# Mutations in a nanobody against a Streptomyces DUF5133 protein

The target is a DUF5133 domain-containing protein from Streptomyces.

Target sequence: MVTPLPHVLRALLARHAEACARRLEGDTTASRRALDDAGYTLCVTTGTRSVEEALARADVLLAAARGRHSEGPSPALTSPAAGGGRPAGCPGAGRP

Starting nanobody, numbered sequentially along the chain, as is the target: EVQLVESGGGLVQPGGSLRLSCAASGRTISNMVVGWFRQAPGQEREFVALIHPIVDITDYSDSAKGRFTISRDNAKNTVYLQMNSLKPEDTGVYFCAAMDLYGGGKYYWGQGTQVTVSS

Computed backbone of the complex, before any changes:
Amino acid sequence: MVTPLPHVLRALLARHAEACARRLEGDTTASRRALDDAGYTLCVTTGTRSVEEALARADVLLAAARGRHSEGPSPALTSPAAGGGRPAGCPGAGRP
Amino acid sequence: EVQLVESGGGLVQPGGSLRLSCAASGRTISNMVVGWFRQAPGQEREFVALIHPIVDITDYSDSAKGRFTISRDNAKNTVYLQMNSLKPEDTGVYFCAAMDLYGGGKYYWGQGTQVTVSS
Repeated sequence: MVTPLPHVLRALLARHAEACARRLEGDTTASRRALDDAGYTLCVTTGTRSVEEALARADVLLAAARGRHSEGPSPALTSPAAGGGRPAGCPGAGRP
Repeated sequence: EVQLVESGGGLVQPGGSLRLSCAASGRTISNMVVGWFRQAPGQEREFVALIHPIVDITDYSDSAKGRFTISRDNAKNTVYLQMNSLKPEDTGVYFCAAMDLYGGGKYYWGQGTQVTVSS
């Protein structure tokens, strides 16, 4: 698992938050899919099997990044896990 | 089960300020997304502001940016919406909503609090 850069992880969390707003605003096929896709991206990026685990790991990673600030950030442009299947228990499991 | 109760609405002059509260009971909302939505008569409910539980990431509608601030007080199990520089266009019923990200996306709505901006 590649550790994502903090600003990438914050951007993914912001996209997830926006998808939550759209789902609350209107519970449609499009808003459900957008939320599932955002949750799936969090799971893949954090190497976890559920949105719950993804959020918990994201919190740990962001806290650790603040602790490493004086030592320099991790290298940029880490890709999500590209070769794995979708984790079970995340939204969008089983999607093509 | 979560119940949400909004308060703090009222009548205010243009340019004025109000602070809305969304008090939760039943469960803590510390791990939930919480948002504010509003609805004017004859209009669809629209997004105003949202706070995500991880590092309190926030999102605002274009009309709210720069004027409204959402915040969370987990010790009081409450989310706030500070509304400044209010305009007549902000008039409506303001609803609090919460989504349980750890419980499969279950969501809950409050009954709303009226905000009226009029001279």

All structures and outcomes below are computed by a structural model, and however plausible, none has been confirmed by experiment.

## The CDR3 edge and the CDR2 surface

The first mutant, Y107F, is predicted to be damaging relative to the starting design, which serves as the baseline. In the nanobody's CDR3, Y107 rests against target R23 and L24 and forms a hydrogen bond with target D27. Phenylalanine keeps the packing but has no hydroxyl to make that bond, which suggests that a polar group is useful beside these charged residues. Tyrosine stays.

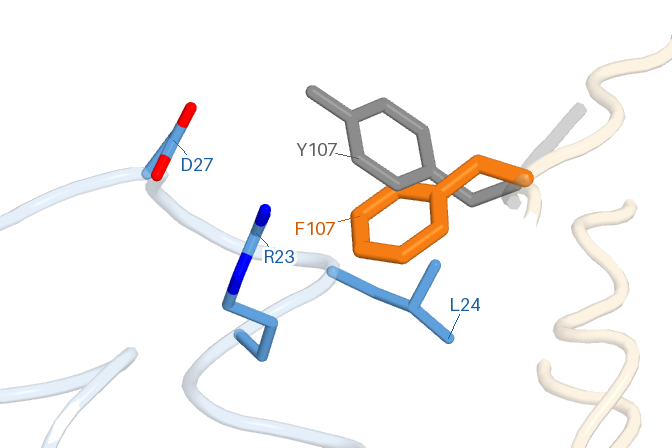
Y107F beside target R23, L24 and D27, with the old side chain in gray, the new one in orange and the target's residues in blue. Here and below, any dashes link polar atoms that lie close in one sampled model; some don't hold up in repeat predictions, and the text doesn't count them.

H52L, in CDR2, is predicted to be advantageous. The histidine hydrogen-bonds to target H16 and touches A17, whereas leucine gives up the bond and lies against both L13 and A17. The loop's other contacts shift too: binder P53 gains target L55, and binder V55 exchanges target L62 for L55 and D59, while binder I54 and I57 lose L13 and A14, respectively. A nonpolar side chain seems to suit this hydrophobic helical surface better, and the mutant becomes the baseline.

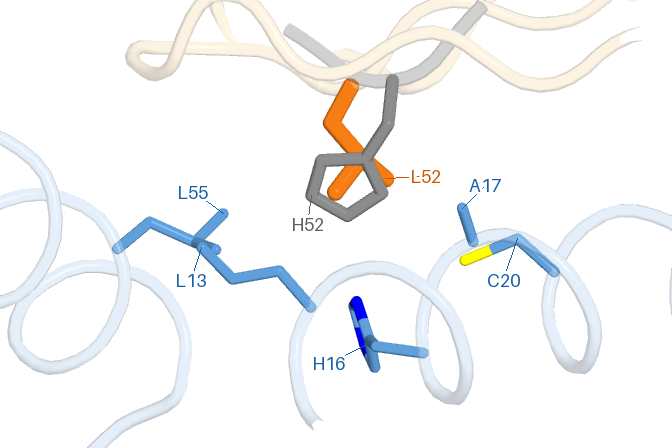
H52L with target L13, H16, A17, C20 and L55.

For L52W+I57R, the prediction is severely damaging. In the baseline both of these CDR2 residues touch target L13, and L52 also covers A17. The model cannot place the mutant on the target with confidence, so there are no new contacts to interpret. Tryptophan may be too large, or arginine's charge may be unwelcome on a nonpolar patch, but the two effects cannot be separated. Both mutations are dropped.

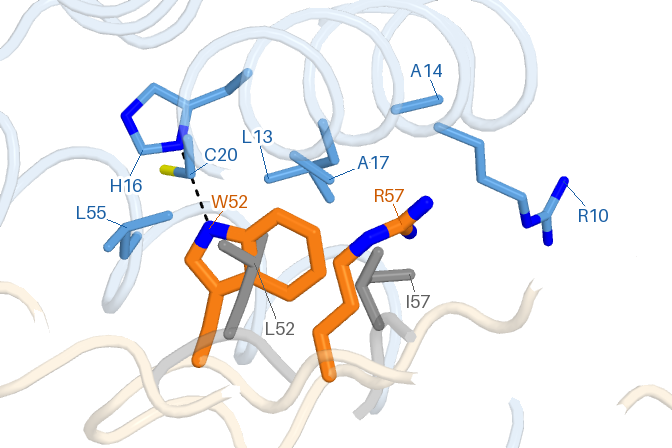
L52W+I57R near target R10, L13, A14, H16 and A17.

V55Y is predicted to be strongly damaging. The CDR2 valine sits against target L55, A58 and D59. Tyrosine still touches L55 and D59, trades A58 for A56, and hydrogen-bonds to the backbone of L55 and A56; farther away, binder M99 loses target R23. The contacts alone do not account for so large a penalty, although a long aromatic side chain may fit poorly where a compact one lies close to the helix. Valine is retained.

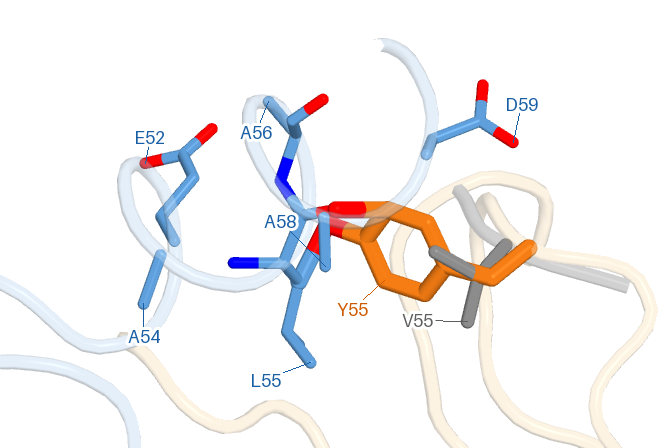
V55Y against target L55, A56, A58 and D59.

## The surface around target C20

The mutation L50Y is also predicted to be highly damaging. Binder L50, in CDR2, covers target A17, C20 and A21, and with tyrosine in its place no reliable binding arrangement emerges. These small target side chains let a partner come close to the helix, probably leaving little room for a ring. The baseline is unchanged.

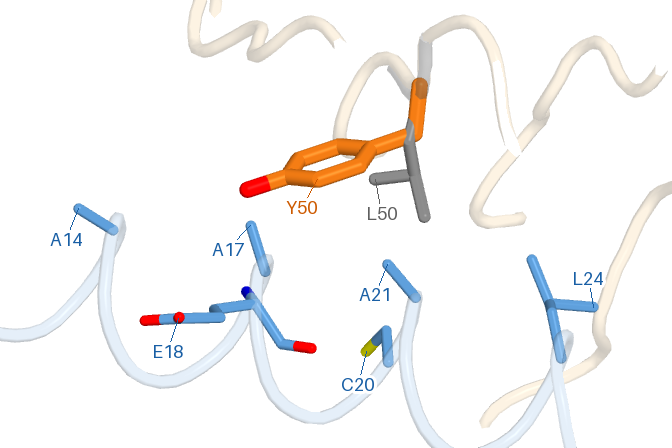
L50Y facing target A17, E18, C20 and A21.

With L50F, the predicted effect is again severely damaging. The leucine's fit over target A17, C20 and A21 gives way to a complex that cannot be modelled with confidence. Since phenylalanine has no hydroxyl, the size or flat shape of the ring is a likelier problem than polarity. Leucine remains.

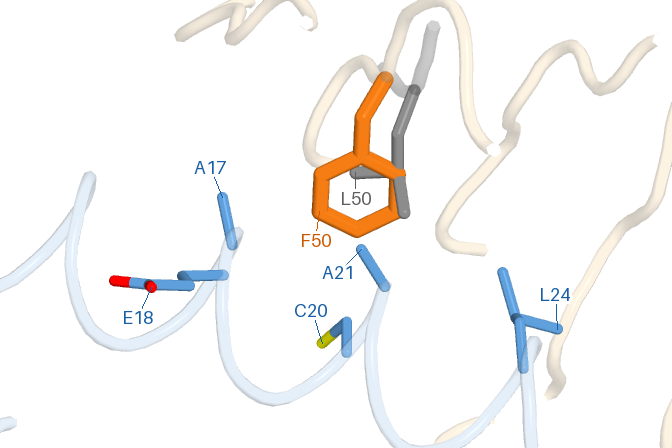
L50F facing target A17, C20, A21 and L24.

In CDR3, M99Q is predicted to be damaging. Methionine reaches across target C20, R23, L24 and L35, while glutamine keeps only L24. The two side chains are similar in length, so the loss probably comes from placing a polar amide on a largely hydrophobic surface, where it sheds water without finding a hydrogen-bonding partner. The mutation is not kept.

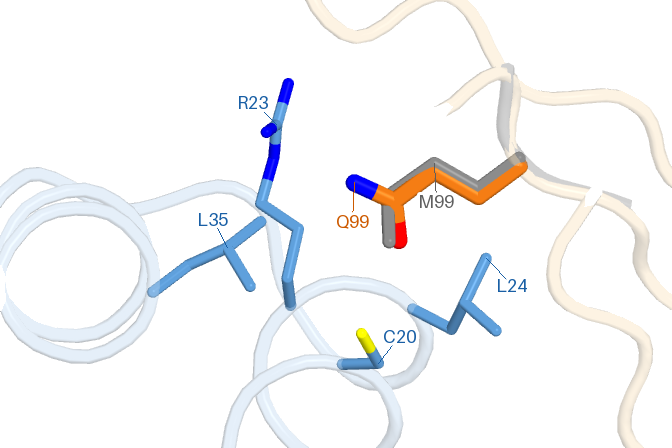
M99Q among target C20, R23, L24 and L35.

V33H, in CDR1, is predicted to be damaging as well. Valine touches target C20; histidine preserves that contact and also packs against and hydrogen-bonds to target H16. Meanwhile, binder Y107 loses its packing against target D27. The contacts give no clear reason for the result, but they show that an added hydrogen bond need not improve a design. Valine stays in the baseline.

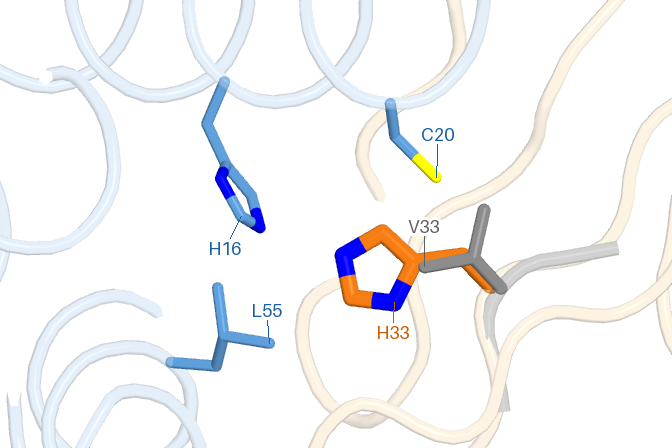
V33H beside target H16, C20 and L55.

## The target L13 patch and the body of CDR3

The model predicts I57Q to be strongly damaging. Glutamine touches target L13 just as the CDR2 isoleucine does, but across the interface binder A97 loses target L24 and binder Y107 loses its hydrogen bond to D27. One reading is that a polar group sits badly on the L13 patch and disturbs the seating of the whole nanobody. Isoleucine is retained.

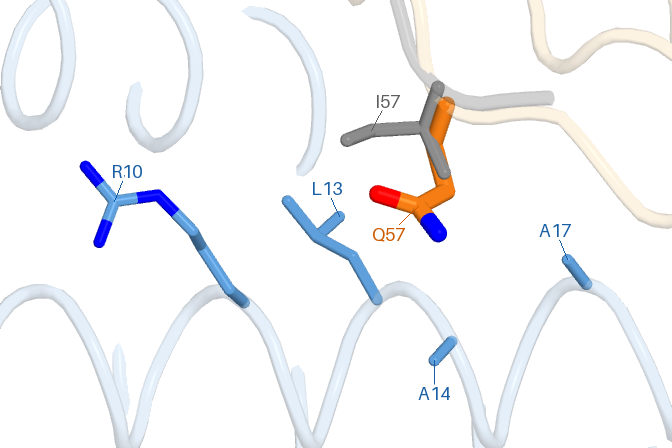
I57Q near target R10, L13, A14 and A17.

The CDR3 double mutant M99Y+L101Y is predicted to be damaging. Y99 keeps target R23, L24 and L35 but loses C20, and Y101 extends the leucine's contact with H16 to L35 and V51. Binder L52 gains target H16, while binder Y107 loses both its packing and its hydrogen bond with D27. The added rings may crowd the loop, though neither can be blamed individually, and neither is carried forward.

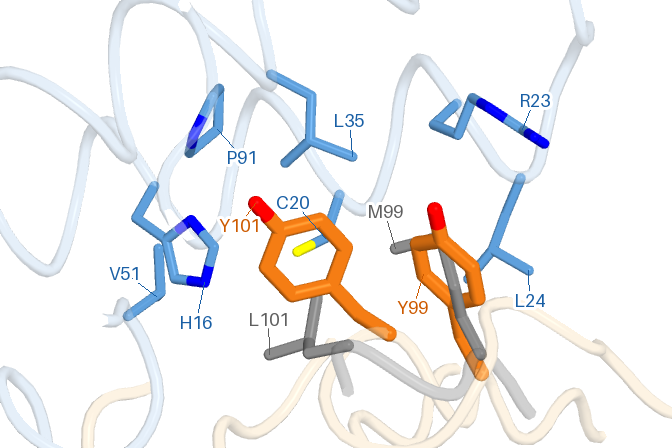
M99Y+L101Y with target H16, C20, R23, L24, L35 and V51.

M99L+Y102S, also in CDR3, is predicted to be advantageous. Leucine holds target C20 and L24 without the methionine's reach to R23 and L35, and serine only grazes target E52, against which the tyrosine packs. The contacts shrink, so they do not explain the gain. A less flexible hydrophobic residue at 99 might help, as might removing the ring at 102, but neither is tested alone. Both enter the baseline.

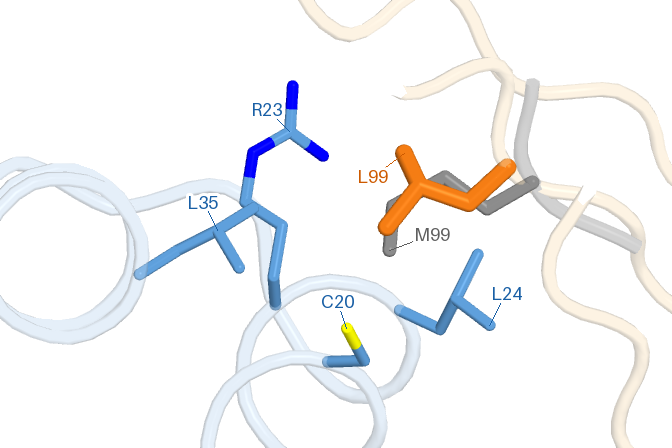
M99L beside target C20, R23, L24 and L35.

I57F is predicted to be advantageous. Where isoleucine touches only target L13, phenylalanine spreads over L13, A14 and A17. Nearby, binder I54 gains target E52 and binder D56 forms a backbone hydrogen bond with target D59, although framework residue F47 loses its packing on target E25. The ring appears to cover more of the nonpolar surface that suits glutamine so poorly. This mutant becomes the baseline.

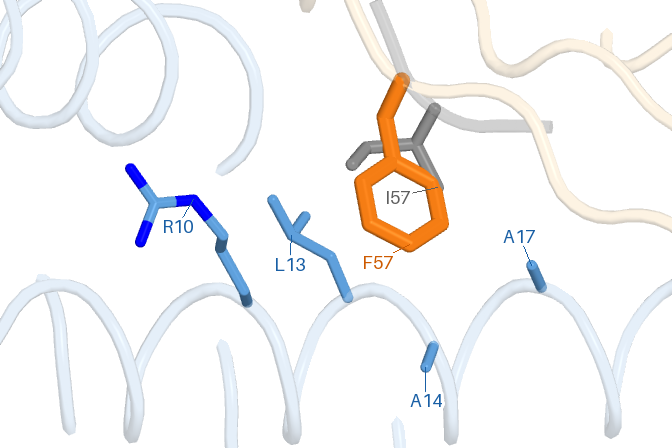
I57F over target R10, L13, A14 and A17.

## The charged rim and neighbouring contacts

Y107D is predicted to be tolerated, with essentially no change from the baseline. At this stage the tyrosine packs against target R23 and D27. Aspartate replaces that packing with a salt bridge to R23, and binder L101 picks up target L35. Together with Y107F, this suggests that a polar interaction at this edge matters more than the ring itself. As nothing is gained, tyrosine stays.

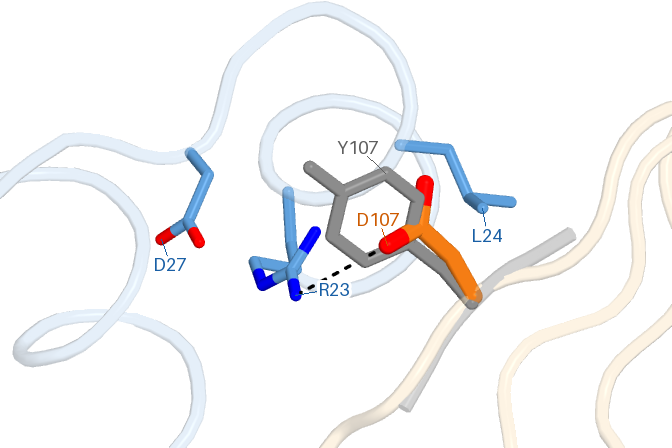
Y107D beside target R23, L24 and D27.

The prediction for V33A is neutral. Alanine still reaches target C20, as valine does, and binder L101 gains a contact with target V51. The extra methyl groups of valine therefore seem to contribute little at this CDR1 position. The baseline is left as it is.

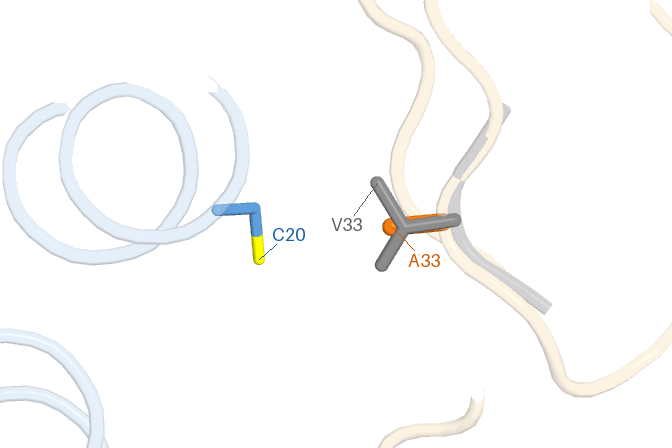
V33A next to target C20.

F57M+Y107F is predicted to be damaging. Methionine keeps target L13 and A14 but not A17, while F107 keeps R23 and exchanges D27 for L24. The backbone hydrogen bond from binder D56 to target D59 disappears, as does a potentially repulsive approach of binder D59 to target E18. Because Y107F is unfavorable by itself in the starting design, the methionine's share of the loss is unknown. Neither mutation is adopted.

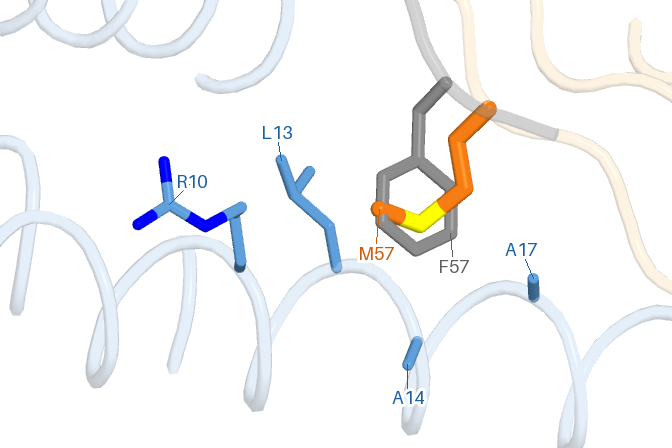
F57M over target R10, L13, A14 and A17.

Likewise, F57I+Y107F is predicted to be damaging. Restoring isoleucine leaves position 57 touching only target L13, without A14 and A17. Binder V55 loses L13, and binder D56 again loses its backbone bond to target D59. F107 packs against target R23, L24 and D27 but cannot hydrogen-bond through its side chain. The result agrees with the earlier single mutations at both positions, and the baseline keeps F57 and Y107.

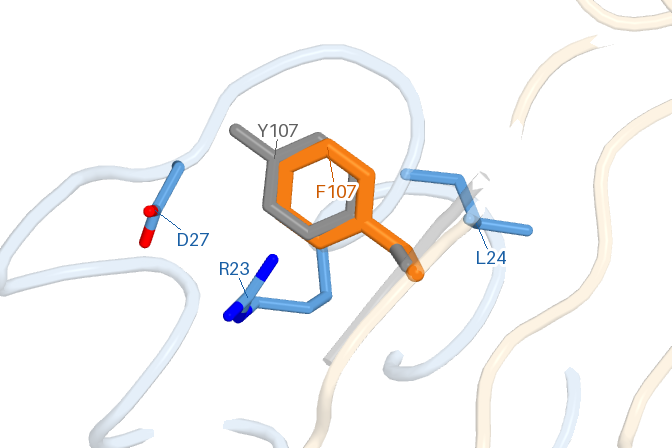
Y107F against target R23, L24 and D27.

D59N, in the binder's CDR2, is predicted to be tolerated, making little difference. The aspartate touches target A17 and lies near the similarly charged E18. Asparagine keeps A17 and removes the charge, but the backbone bond between binder D56 and target D59 is lost. Either the repulsion is weak or the two changes offset each other. Aspartate remains.

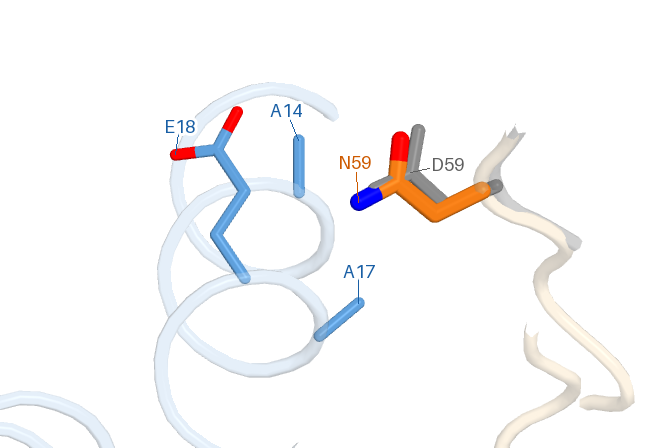
Binder mutation D59N near target A14, A17 and E18.

L101M is predicted to leave the design about level with the baseline. The CDR3 leucine packs against target H16, and methionine keeps that contact while extending to V51. The position seems to accept either aliphatic side chain, with no evident benefit from the longer reach. Leucine is retained.

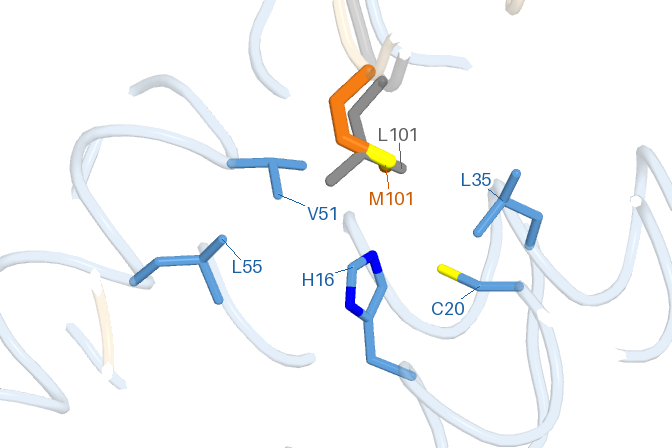
L101M with target H16, C20, L35, V51 and L55.

V33Y is predicted to be tolerated, with no appreciable gain or loss. Tyrosine keeps the valine's contact with target C20 and adds packing and a hydrogen bond with H16. Binder L101 shifts from H16 to target V51 and E52, and binder Y107 gains L24. Tyrosine is larger than histidine and makes similar contacts, so bulk alone is unlikely to explain the V33H penalty, although that mutant has an earlier baseline. Valine stays.

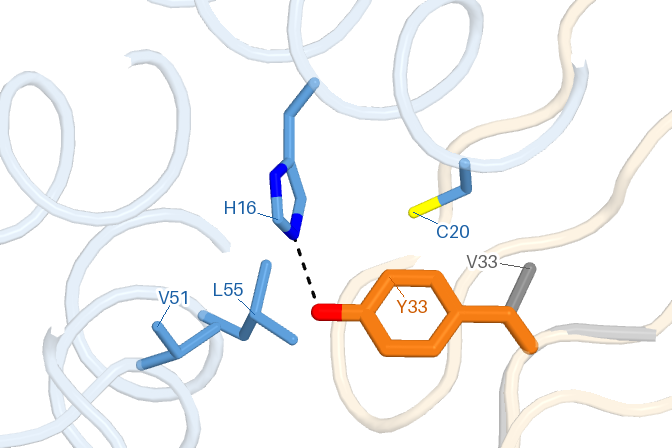
V33Y beside target H16, C20, V51 and L55.

## The complex and the target's preferences

The best design carries H52L+I57F+M99L+Y102S. It is predicted to be far better than the starting nanobody, and its interface is modelled with confidence.

Final sequence: EVQLVESGGGLVQPGGSLRLSCAASGRTISNMVVGWFRQAPGQEREFVALILPIVDFTDYSDSAKGRFTISRDNAKNTVYLQMNSLKPEDTGVYFCAALDLSGGGKYYWGQGTQVTVSS

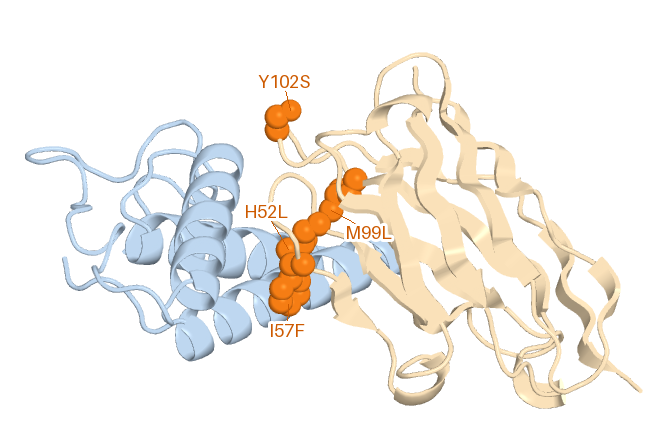
The whole final complex, with the target in pale blue, the nanobody in pale orange and the side chains that differ from the start as orange spheres.

The predictions favor hydrophobic cover along the target helix that presents L13, A14, A17, C20, A21 and L24, with each side chain matched to its space. In the binder's CDR2, leucine suits positions 50 and 52, and phenylalanine suits position 57, where it spans target L13, A14 and A17. Binder V55, alongside P53 and I54, extends the interface to the helical stretch around target L55. In CDR3, position 99 favors an aliphatic residue over target C20 and L24, with the caveat that leucine's advantage is seen only together with Y102S. Binder F37, F47, A97 and W109 complete the contact around target A21, L24 and E25, but are never varied.

At the charged edge formed by target R23 and D27, the predictions favor a side chain at binder position 107 that can make a polar interaction, either tyrosine or aspartate. There is more freedom elsewhere in the binder: position 33 accepts alanine, valine or tyrosine, position 59 aspartate or asparagine, and position 101 leucine or methionine.

The choices the predictions disfavor are aromatic rings at binder position 50, tyrosine at 55, glutamine at 57 or 99, histidine at 33 and phenylalanine at 107, as well as the pairs L52W+I57R and M99Y+L101Y. Added hydrogen bonds to target H16 or to the backbone around target L55 bring no predicted benefit in these mutants, whereas well-fitted nonpolar side chains on the L13 and A17 surface do.